A helical minibinder against a Brix domain protein

The binder covered a long stretch of the target's surface: a charged helix and a neighbouring strand in the middle, with loops at either end. The target was a probable Brix domain-containing ribosomal biogenesis protein from the TACK group of archaea.

Target sequence: MPLFITTSRRPTRRVRSFCKELSKVFPRAAYVNRGKMNLEEVLLEASARKAGYALIVNVRKGNPGRIDLYDVSLKKLKTSFVCLGVKLAREMGVTPSPLRNAAVMVEGEGKLEVLGRVLAEALDLPILKLEEQSYPNVYHSAVLLSPRRGYLGALNFLDLVSRKPVGPLIRVKCLLPVEDLDA

Starting binder, 69 residues: SLYEALKKGHLAYNENFKRFISKLREEKGELPEEEKEIASKFISGLYDVNYKIANAQPKLIEEARKAEQ

Modelled complex:
């Protein structure tokens, strides 16, 4: 599988629910309870499951906060970003559904595109740049990154056939410097 | 139709790319530690090339669809 998903230690129910929703949206991902594992043990568990990447959701004031993405075999932080205003799929009246024939689709350039490329690699998905919305009917699902005023952007999970969301809404405030972070 | 053939080919290309990358990641995991960083850069470079393909091929497939209408 490409992606291992877990939390920081002592997660809230809301953070666990967020990770479980992500694992339902990403059919090639697995959510694993953090338990007592330190970071090294998390990376060993991810390696044992043959994951290329580990995604760790930290808690901020009871909510999903900083998300850290590690390259498992290198044991190195690949990217880190701050979430503000995560909305669970269930809070939008949406049942999380698996992506199928999916691509990461990025509106805009700069750091949002950088984040999109790293996510596409971690999810093992193709990545497209959105121009004028004239995309062909090749893909059935999208991981959409779009700019938002006051934020770096938003991450949406969409079924392009039904035109409905299929996962949580993630508002990304900013990317963090990689060398400054420990899980 | 041409459209359907190209669409099928692109999706097959995506699946083959995933299989290829999966094998490279397994081989990377078996390398000595000092060699893993170079292997990671090689894999990331393949994703950079694949980004250009993923942007170009869907546009050509759409052109085929419009030409058939």
């Amino acid at each position: 599988m490409p992606l291992f998903i877990t939390t920081s230690r002592r997660p809230t129910r809301r953070v666990r629910s967020f990770c479980k929703e992500l694992s339902k949206v990403f059919p090639r991902a697995a959510y694993v309870n953090r338990g007592k594992m330190n970071l090294e043990e998390v990376l060993l568990e991810a390696s044992a499951r043959k994951a290329g990447y580990a995604l760790i959701v930290n808690v901020r004031k009871g909510n999903p906060g900083r998300i850290d993405l590690y390259d498992v075999s290198l044991k190195k932080l690949k990217t880190s970003f701050v979430c503000l205003g995560v909305k669970l799929a269930r809070e939008m009246g949406v049942t999380p559904s698996p992506l199928r024939n999916a691509a990461v689709m990025v509106e805009g350039e700069g750091k949002l595109e950088v984040l999109g490329r790293v996510l596409a690699e971690a999810l093992d998905l193709p990545i497209l740049k959105l121009e004028e919305q004239s995309y062909p009917n090749v893909y059935h699902s999208a991981v959409l990154l779009s700019p938002r005023r006051g934020y770096l952007g938003a991450l949406n999970f969409l079924d392009l056939v039904s035109r409905k969301p299929v996962g949580p809404l993630i508002r990304v405030k900013c990317l963090l410097p990689v060398e400054d972070l420990d899980a | 139709s041409l459209y359907e053939a190209l669409k099928k080919g692109h999706l097959a290309y995506n699946e083959n790319f995933k299989r290829f990358i999966s094998k490279l990641r397994e081989e990377k995991g078996e390398l000595p530690e000092e060699e893993k960083e170079i292997a990671s850069k090689f894999i990331s470079g393949l994703y950079d090339v694949n980004y250009k393909i993923a942007n170009a091929q869907p546009k050509l497939i759409e052109e085929a669809r419009k030409a058939e209408q």

All structures and effects described here were predicted rather than measured, and real binding may differ.

The binder laid two helices across this surface. The first ran from target N137 and Y139, past D124, to D71 and S73. The second came back from target K76, over the helix bearing E113, R117 and E121, to the strand at I127 to K129 and the loop beyond. Every mutation was made in the binder, and each round was built on and compared with the current lead, the best design up to that point.

Round 1 made K36R/E62Q, at opposite ends of the second helix. K36 had only grazed target S73 and L74, while E62 rested on target P136. The variant was predicted to bind worse and was set aside. R36 gained a hydrogen bond to the S73 backbone, but Q62 kept little contact with P136, a loss that may have outweighed the gain.

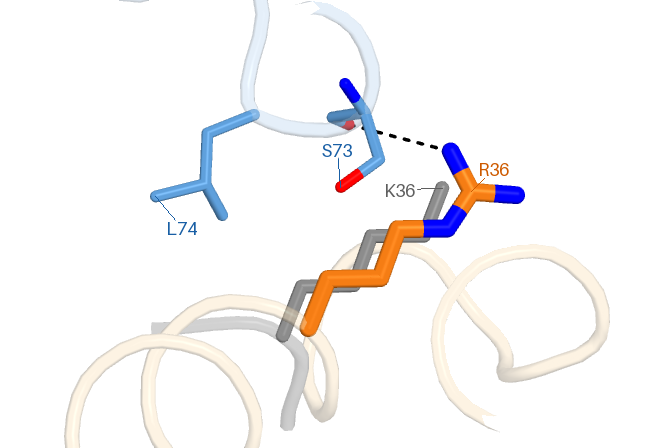
K36R beside target S73 and L74, with the old side chain gray, the new one orange and target residues blue. The close-ups each come from a single predicted structure, whose polar contacts are dashed; some don't hold up in repeat predictions, and the text doesn't count them.

Round 2 tried Y47S/E62S. Y47, midway along the second helix, had lain against target E121 and hydrogen-bonded to D124, and E62 had sat on target P136. The predicted effect was strongly negative. The binder could no longer be placed reliably, so there were no new contacts to read, though serine could hardly have covered the surface that the central ring did.

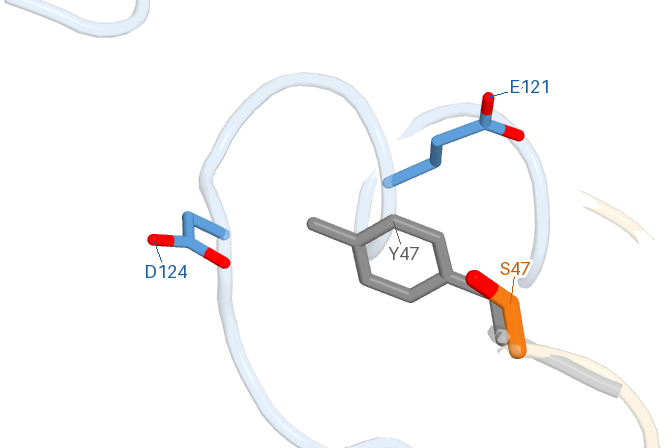
Y47S with target E121 and D124.

In round 3, D48S/N55T changed an aspartate salt-bridged to target R117 and an asparagine that touched target L128 and bonded to the K129 backbone. Predicted binding was about the same, and the starting design remained the current lead. S48 hydrogen-bonded to R117 and T55 kept the backbone bond, so these small polar residues seemed to do much the same jobs.

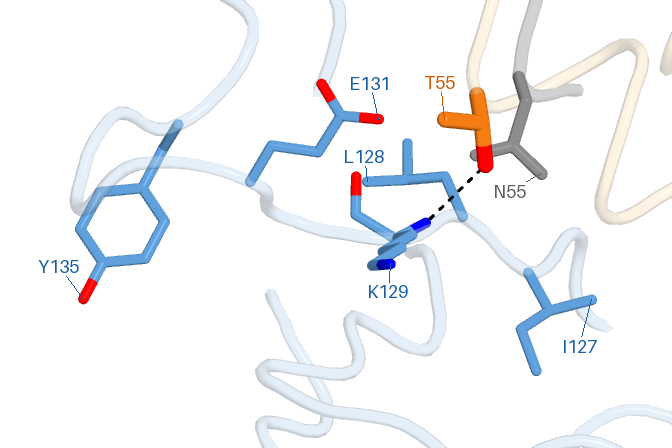
N55T with target I127, L128, K129, E131 and Y135.

Round 4 introduced Y3S/A54N/P58M. Y3 had brushed target N137, A54 had scarcely reached target P126 to L128, and P58 had rested on target P136. This design was predicted to bind far better and became the current lead. N54 hydrogen-bonded to the target I127 backbone, M58 settled against target Y135 and V138, and S3 made no lasting contact. Binder H10 and L11 also packed against that loop. An amide suits exposed strand backbone, and methionine offers a flexible hydrophobic chain without proline's strain on a helix, but the credit could not be divided.

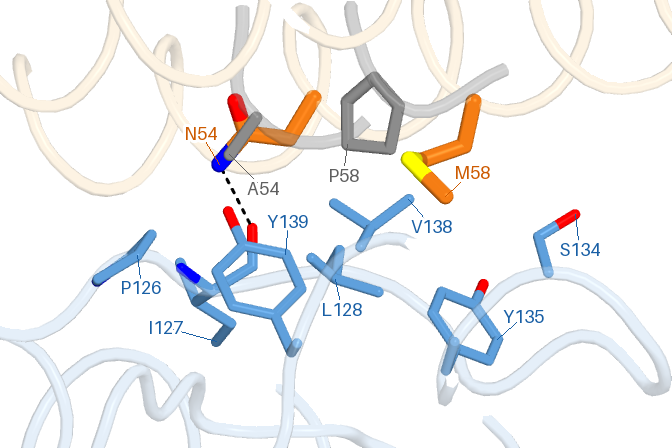
P58M and A54N with target I127, L128, Y135, V138 and Y139.

Round 5 put K18Y/R25Y into the first helix. K18 had leaned on target D124, while R25 formed a salt bridge with it and bonded to the target E121 backbone. The pair was expected to reduce affinity sharply. Both rings found partners, Y18 along target D124 to P126 and Y25 at target Y53, each with a hydrogen bond. These apparently did not make up for removing two positive charges beside an acidic patch.

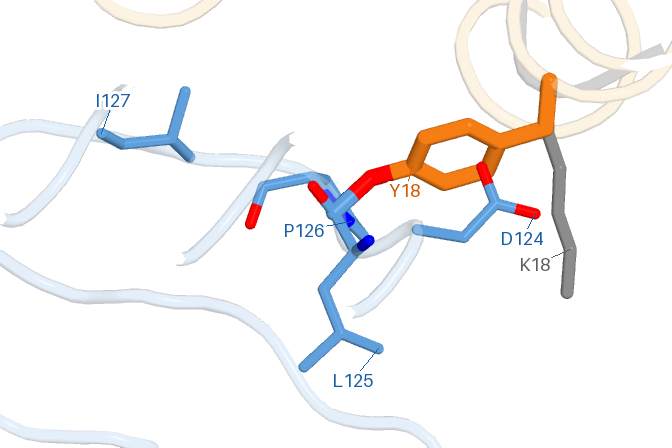
K18Y with target D124, L125, P126 and I127.

Round 6 combined L11E/R25D/E62L. L11 had covered target V138 and Y139, R25 had held target E121 and D124, and E62 had skimmed target Q133 and S134. The variant underperformed badly in silico. L62 reached target P136, but E11 and D25 hardly met the target. The likely costs were a charge against a hydrophobic patch and an acid where D124 had had a basic partner.

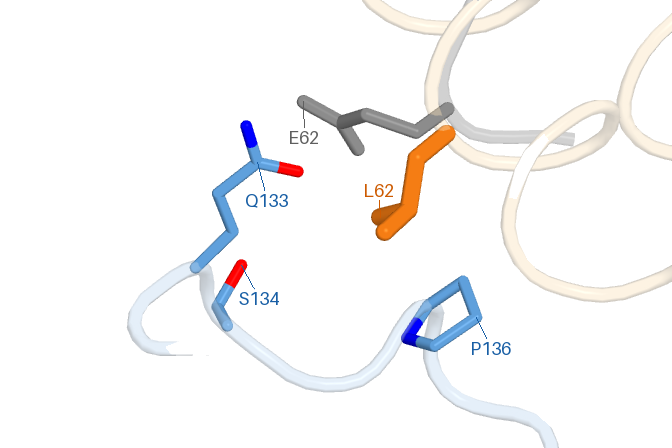
E62L with target Q133, S134 and P136.

Round 7 made K18R/D48P/N55L, at residues that had contacted target D124, R117 and K129, respectively. It was predicted to impair binding severely, and no dependable complex emerged. Proline could have distorted the middle of the second helix, and a leucine side chain cannot hydrogen-bond to the K129 backbone.

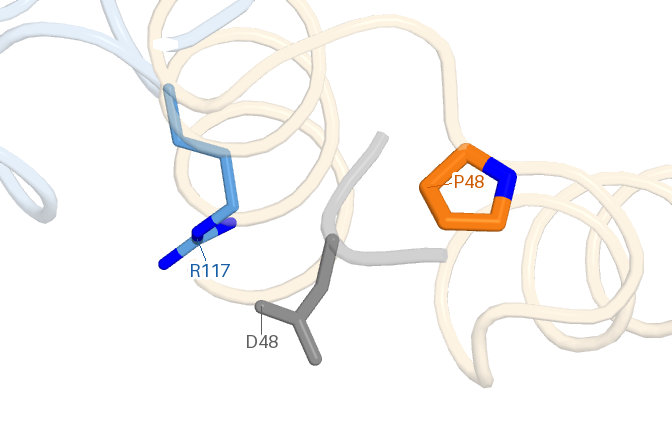
D48P near target R117, with the variant laid onto the earlier design's pose.

Round 8 tested S40A/Y51H. S40 had bonded to target D71 and touched L74; Y51 had spread over target E113, I127, L128 and K129, with a hydrogen bond to E113. The variant was predicted to bind much worse. A40 lost the D71 bond, and H51 kept the E113 bond but no longer reached K129. A smaller, more polar ring may have suited this partly hydrophobic site less well.

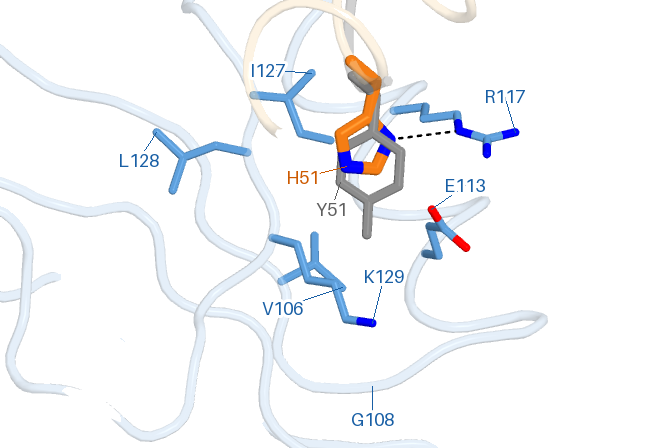
Y51H with target V106, E113, I127, L128 and K129.

In round 9, K18R/E37P/S40A altered the lysine on target D124, a glutamate paired with target K76, and the serine bonded to target D71. Expected affinity hardly moved, and the current lead stayed. R18 formed a salt bridge with D124, though close to the like charge of target R28. P37 lay against target L74, and the K76 and D71 links were gone. Unless gains masked losses, this made Y51H the likelier culprit in round 8 and K18R an unlikely one in round 7.

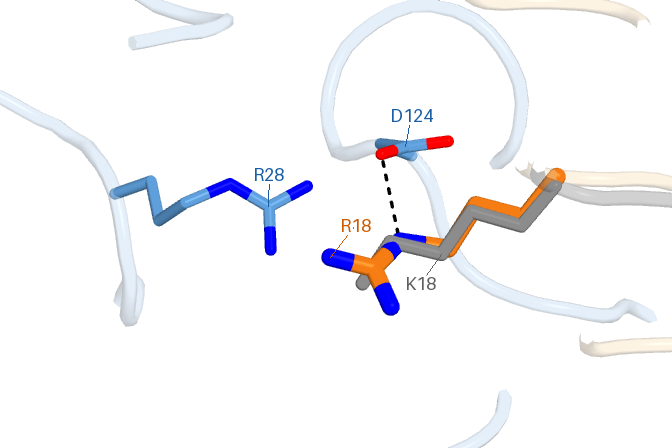
K18R with target R28 and D124.

Round 10 brought Y47F/N55H. Y47 had lain across target A120 and E121 and bonded to D124, and N55 had bonded to the target K129 backbone. The predicted effect was large and negative, with no trustworthy placement of the binder. The missing hydroxyl or the bulkier histidine could have been responsible, although the Y47 bond to D124 had lapsed in round 3 without evident cost.

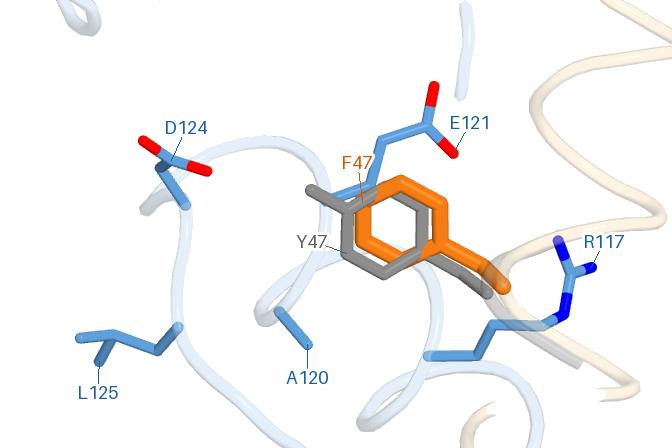
Y47F with target A120, E121 and D124, the variant laid onto the earlier design's pose.

Round 11 tried S44K/Y51F. S44 had hydrogen-bonded to target K78 and E121, and Y51 to target E113. The mutations were predicted to impair binding. F51 kept the ring's packing without the bond, while K44 lost both of serine's bonds, and binder S40, Y47 and D48 each lost a contact. A long positive side chain beside target K78 may have unsettled this closely fitted region.

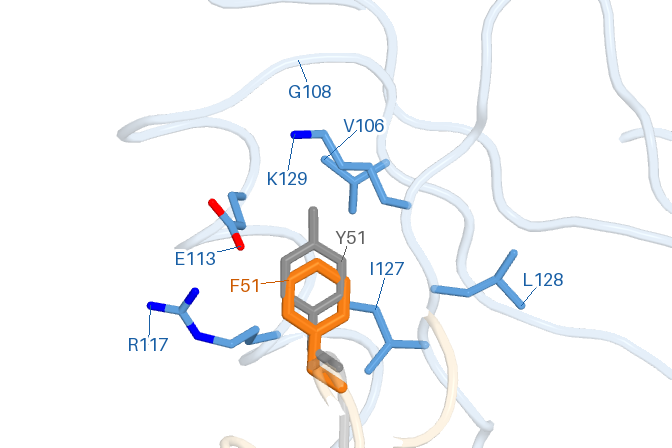
Y51F with target V106, E113, I127, L128 and K129.

Round 12 made K36F/E37K/N50S. E37 had formed the salt bridge with target K76, whereas K36 had only brushed target S73 and L74, and N50 target P126 and I127. The variant was expected to bind far more weakly. Its position on the target was too uncertain to interpret, but repulsion between the new lysine and K76 was one plausible cause.

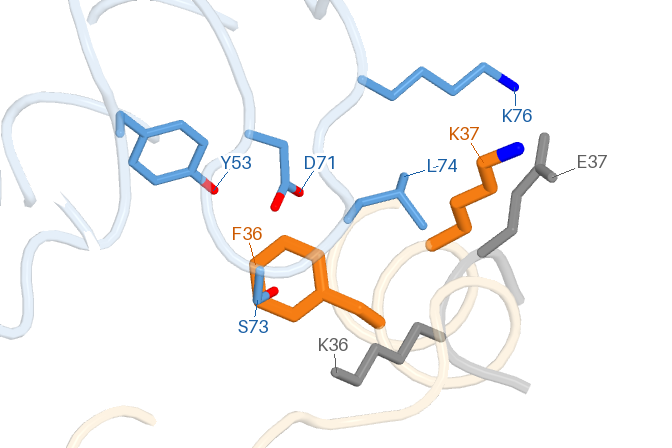
E37K and K36F with target S73, L74 and K76, the variant laid onto the earlier design's pose.

Round 13 introduced K28R/D48E. K28 had paired with target D71 and bonded to S73, and D48 had rested against target R117. The predicted effect was neutral, and neither was kept. The new arginine retained the D71 salt bridge without the S73 bond, and E48 stayed on R117, so both sites appeared to have room for a longer side chain.

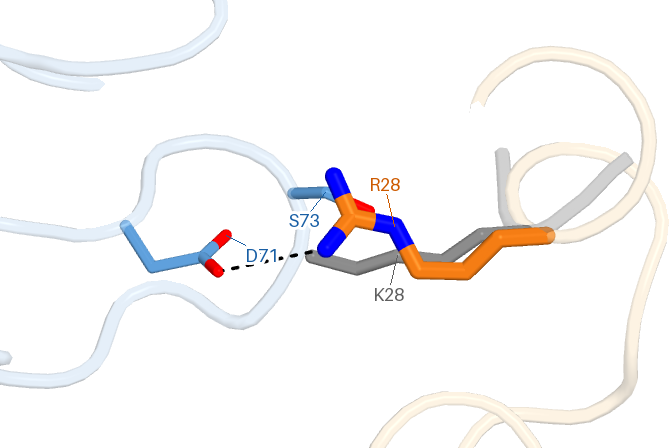
Binder K28R with target D71 and S73.

Round 14 paired K7V/D48S, where K7 had lain on target V138 and D48 on target R117. The design outperformed the current lead in silico and replaced it. V7 stayed against V138, and S48 hydrogen-bonded to R117. Valine is a natural partner for another valine and may have mattered more, since D48S had been part of a neutral pair earlier, though in another background. Binder Y51 lost its bond to target E113, suggesting that bond was dispensable.

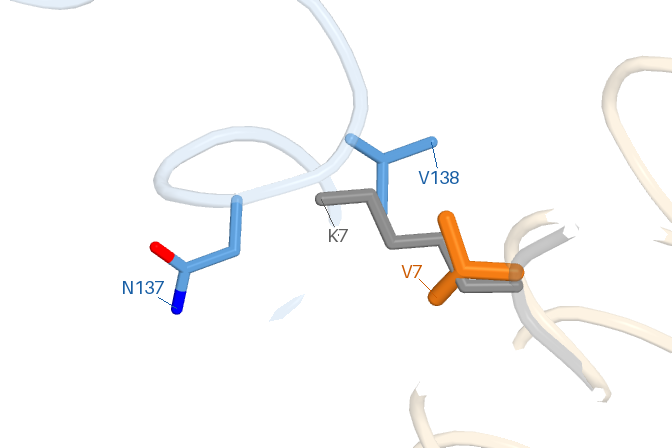
K7V with target N137 and V138.

Round 15 made E27I/G29V/N55T. E27 and G29, late in the first helix, had no persistent target contact, and N55 had held the target K129 backbone. The set was predicted to improve binding and was carried forward. T55 kept the same contacts, and I27 and V29 stayed off the target, so their contacts did not explain the gain. Replacing glycine may have steadied the helix; elsewhere, binder K36 moved onto target S73 and L74, and binder Y51 reached target V106.

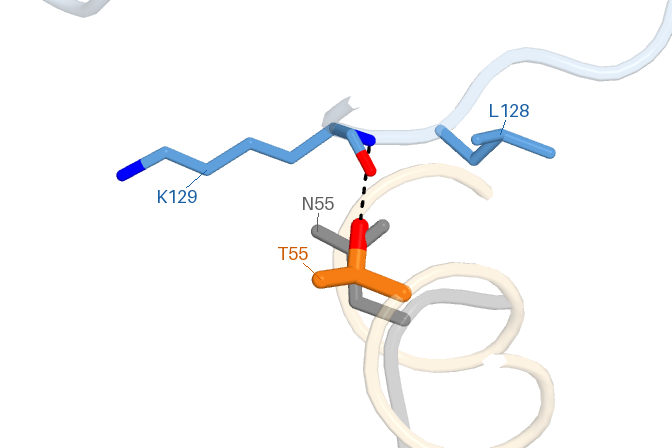
N55T with target L128 and K129.

Round 16 tested R25K/E62S. R25 had engaged target D124 and the E121 backbone, while E62 only grazed target S134. The variant performed about equally in silico and was not adopted. K25 gave up the salt bridge but kept the backbone bond and touched target Y53, so a long basic residue seemed sufficient. S62 was free of the target, and its apparent harmlessness pointed to Y47S as the trouble in round 2.

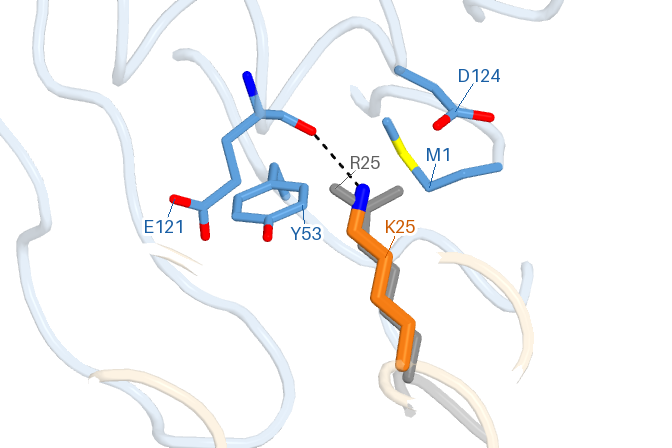
R25K with target M1, Y53, E121 and D124.

In round 17, H10R/E37K replaced a histidine bonded to target Y139 and the glutamate that touched target L74 and paired with K76. The predicted effect was negative. R10 held Y139 and added target V138, but K37 lost the salt bridge and made only glancing contacts. Since a proline at 37 had been tolerated in round 9, the positive charge near K76 was perhaps more costly than the missing bridge.

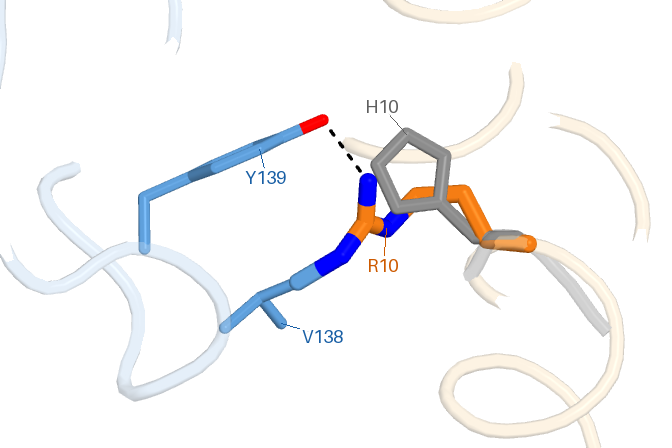
H10R with target V138 and Y139.

Round 18 combined K36V/S40D/Y51S. K36 had rested on target S73 and L74, S40 had bonded to target D71, and Y51 had covered target V106, E113 and I127 to K129. The mutations were expected to reduce affinity. V36 kept only L74 and S51 only I127. D40 paired with target K78 but sat near the acidic D71 and E121, and binder S44 lost its hydrogen bonds. Lost ring packing and crowded negative charges probably both contributed.

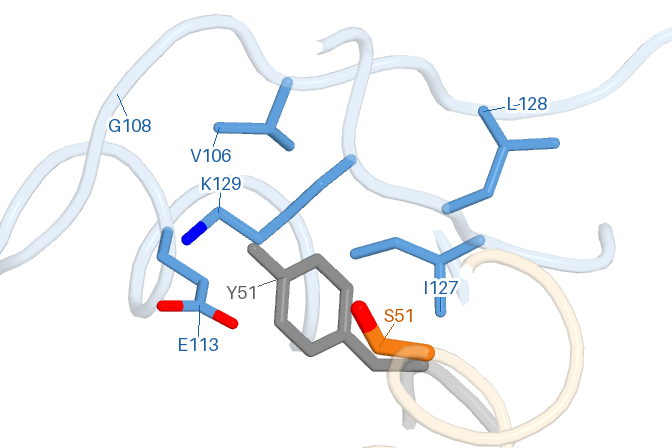
Y51S with target V106, E113, I127, L128 and K129.

The best design was the one from round 15, carrying Y3S/K7V/E27I/G29V/D48S/A54N/N55T/P58M. It was predicted to bind far better than the start, with a confidently modelled interface.

Final binder: SLSEALVKGHLAYNENFKRFISKLREIKVELPEEEKEIASKFISGLYSVNYKINTAQMKLIEEARKAEQ

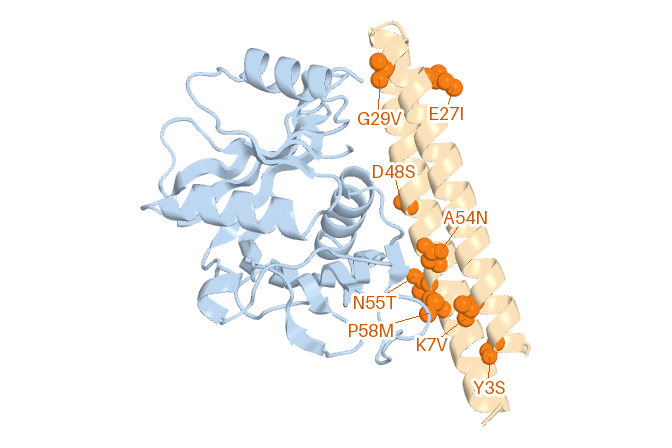
The whole final complex, with the target pale blue, the binder pale orange and side chains that differ from the start as orange spheres.

Overall, the predictions favored a binder with two central tyrosines, Y47 over target A120 and E121, and Y51 over target V106, E113 and I127 to K129. Beside them, they favored compact polar residues that could bond to the target strand's backbone: N50 and N54 to I127, and threonine or asparagine at 55 to K129. The target loop at Y135, V138 and Y139 suited hydrophobic partners such as binder V7, L11 and M58, with binder H10 bonding to Y139.

Across the charged part of the site, the predictions favored basic binder residues at 18, 25 and 28, facing target D124, E121 and D71, and a glutamate at 37 opposite target K76, although that bridge was not essential. Serines at binder 40, 44 and 48 fitted among target D71, K78, E121 and R117. Because mutations always came in groups, the things to avoid remained inferences: replacing either tyrosine, stripping the positive charges from 18 and 25, placing lysine at 37 or 44 or an acid at 11 or 40, enlarging 55, and putting proline at 48 in the middle of the second helix.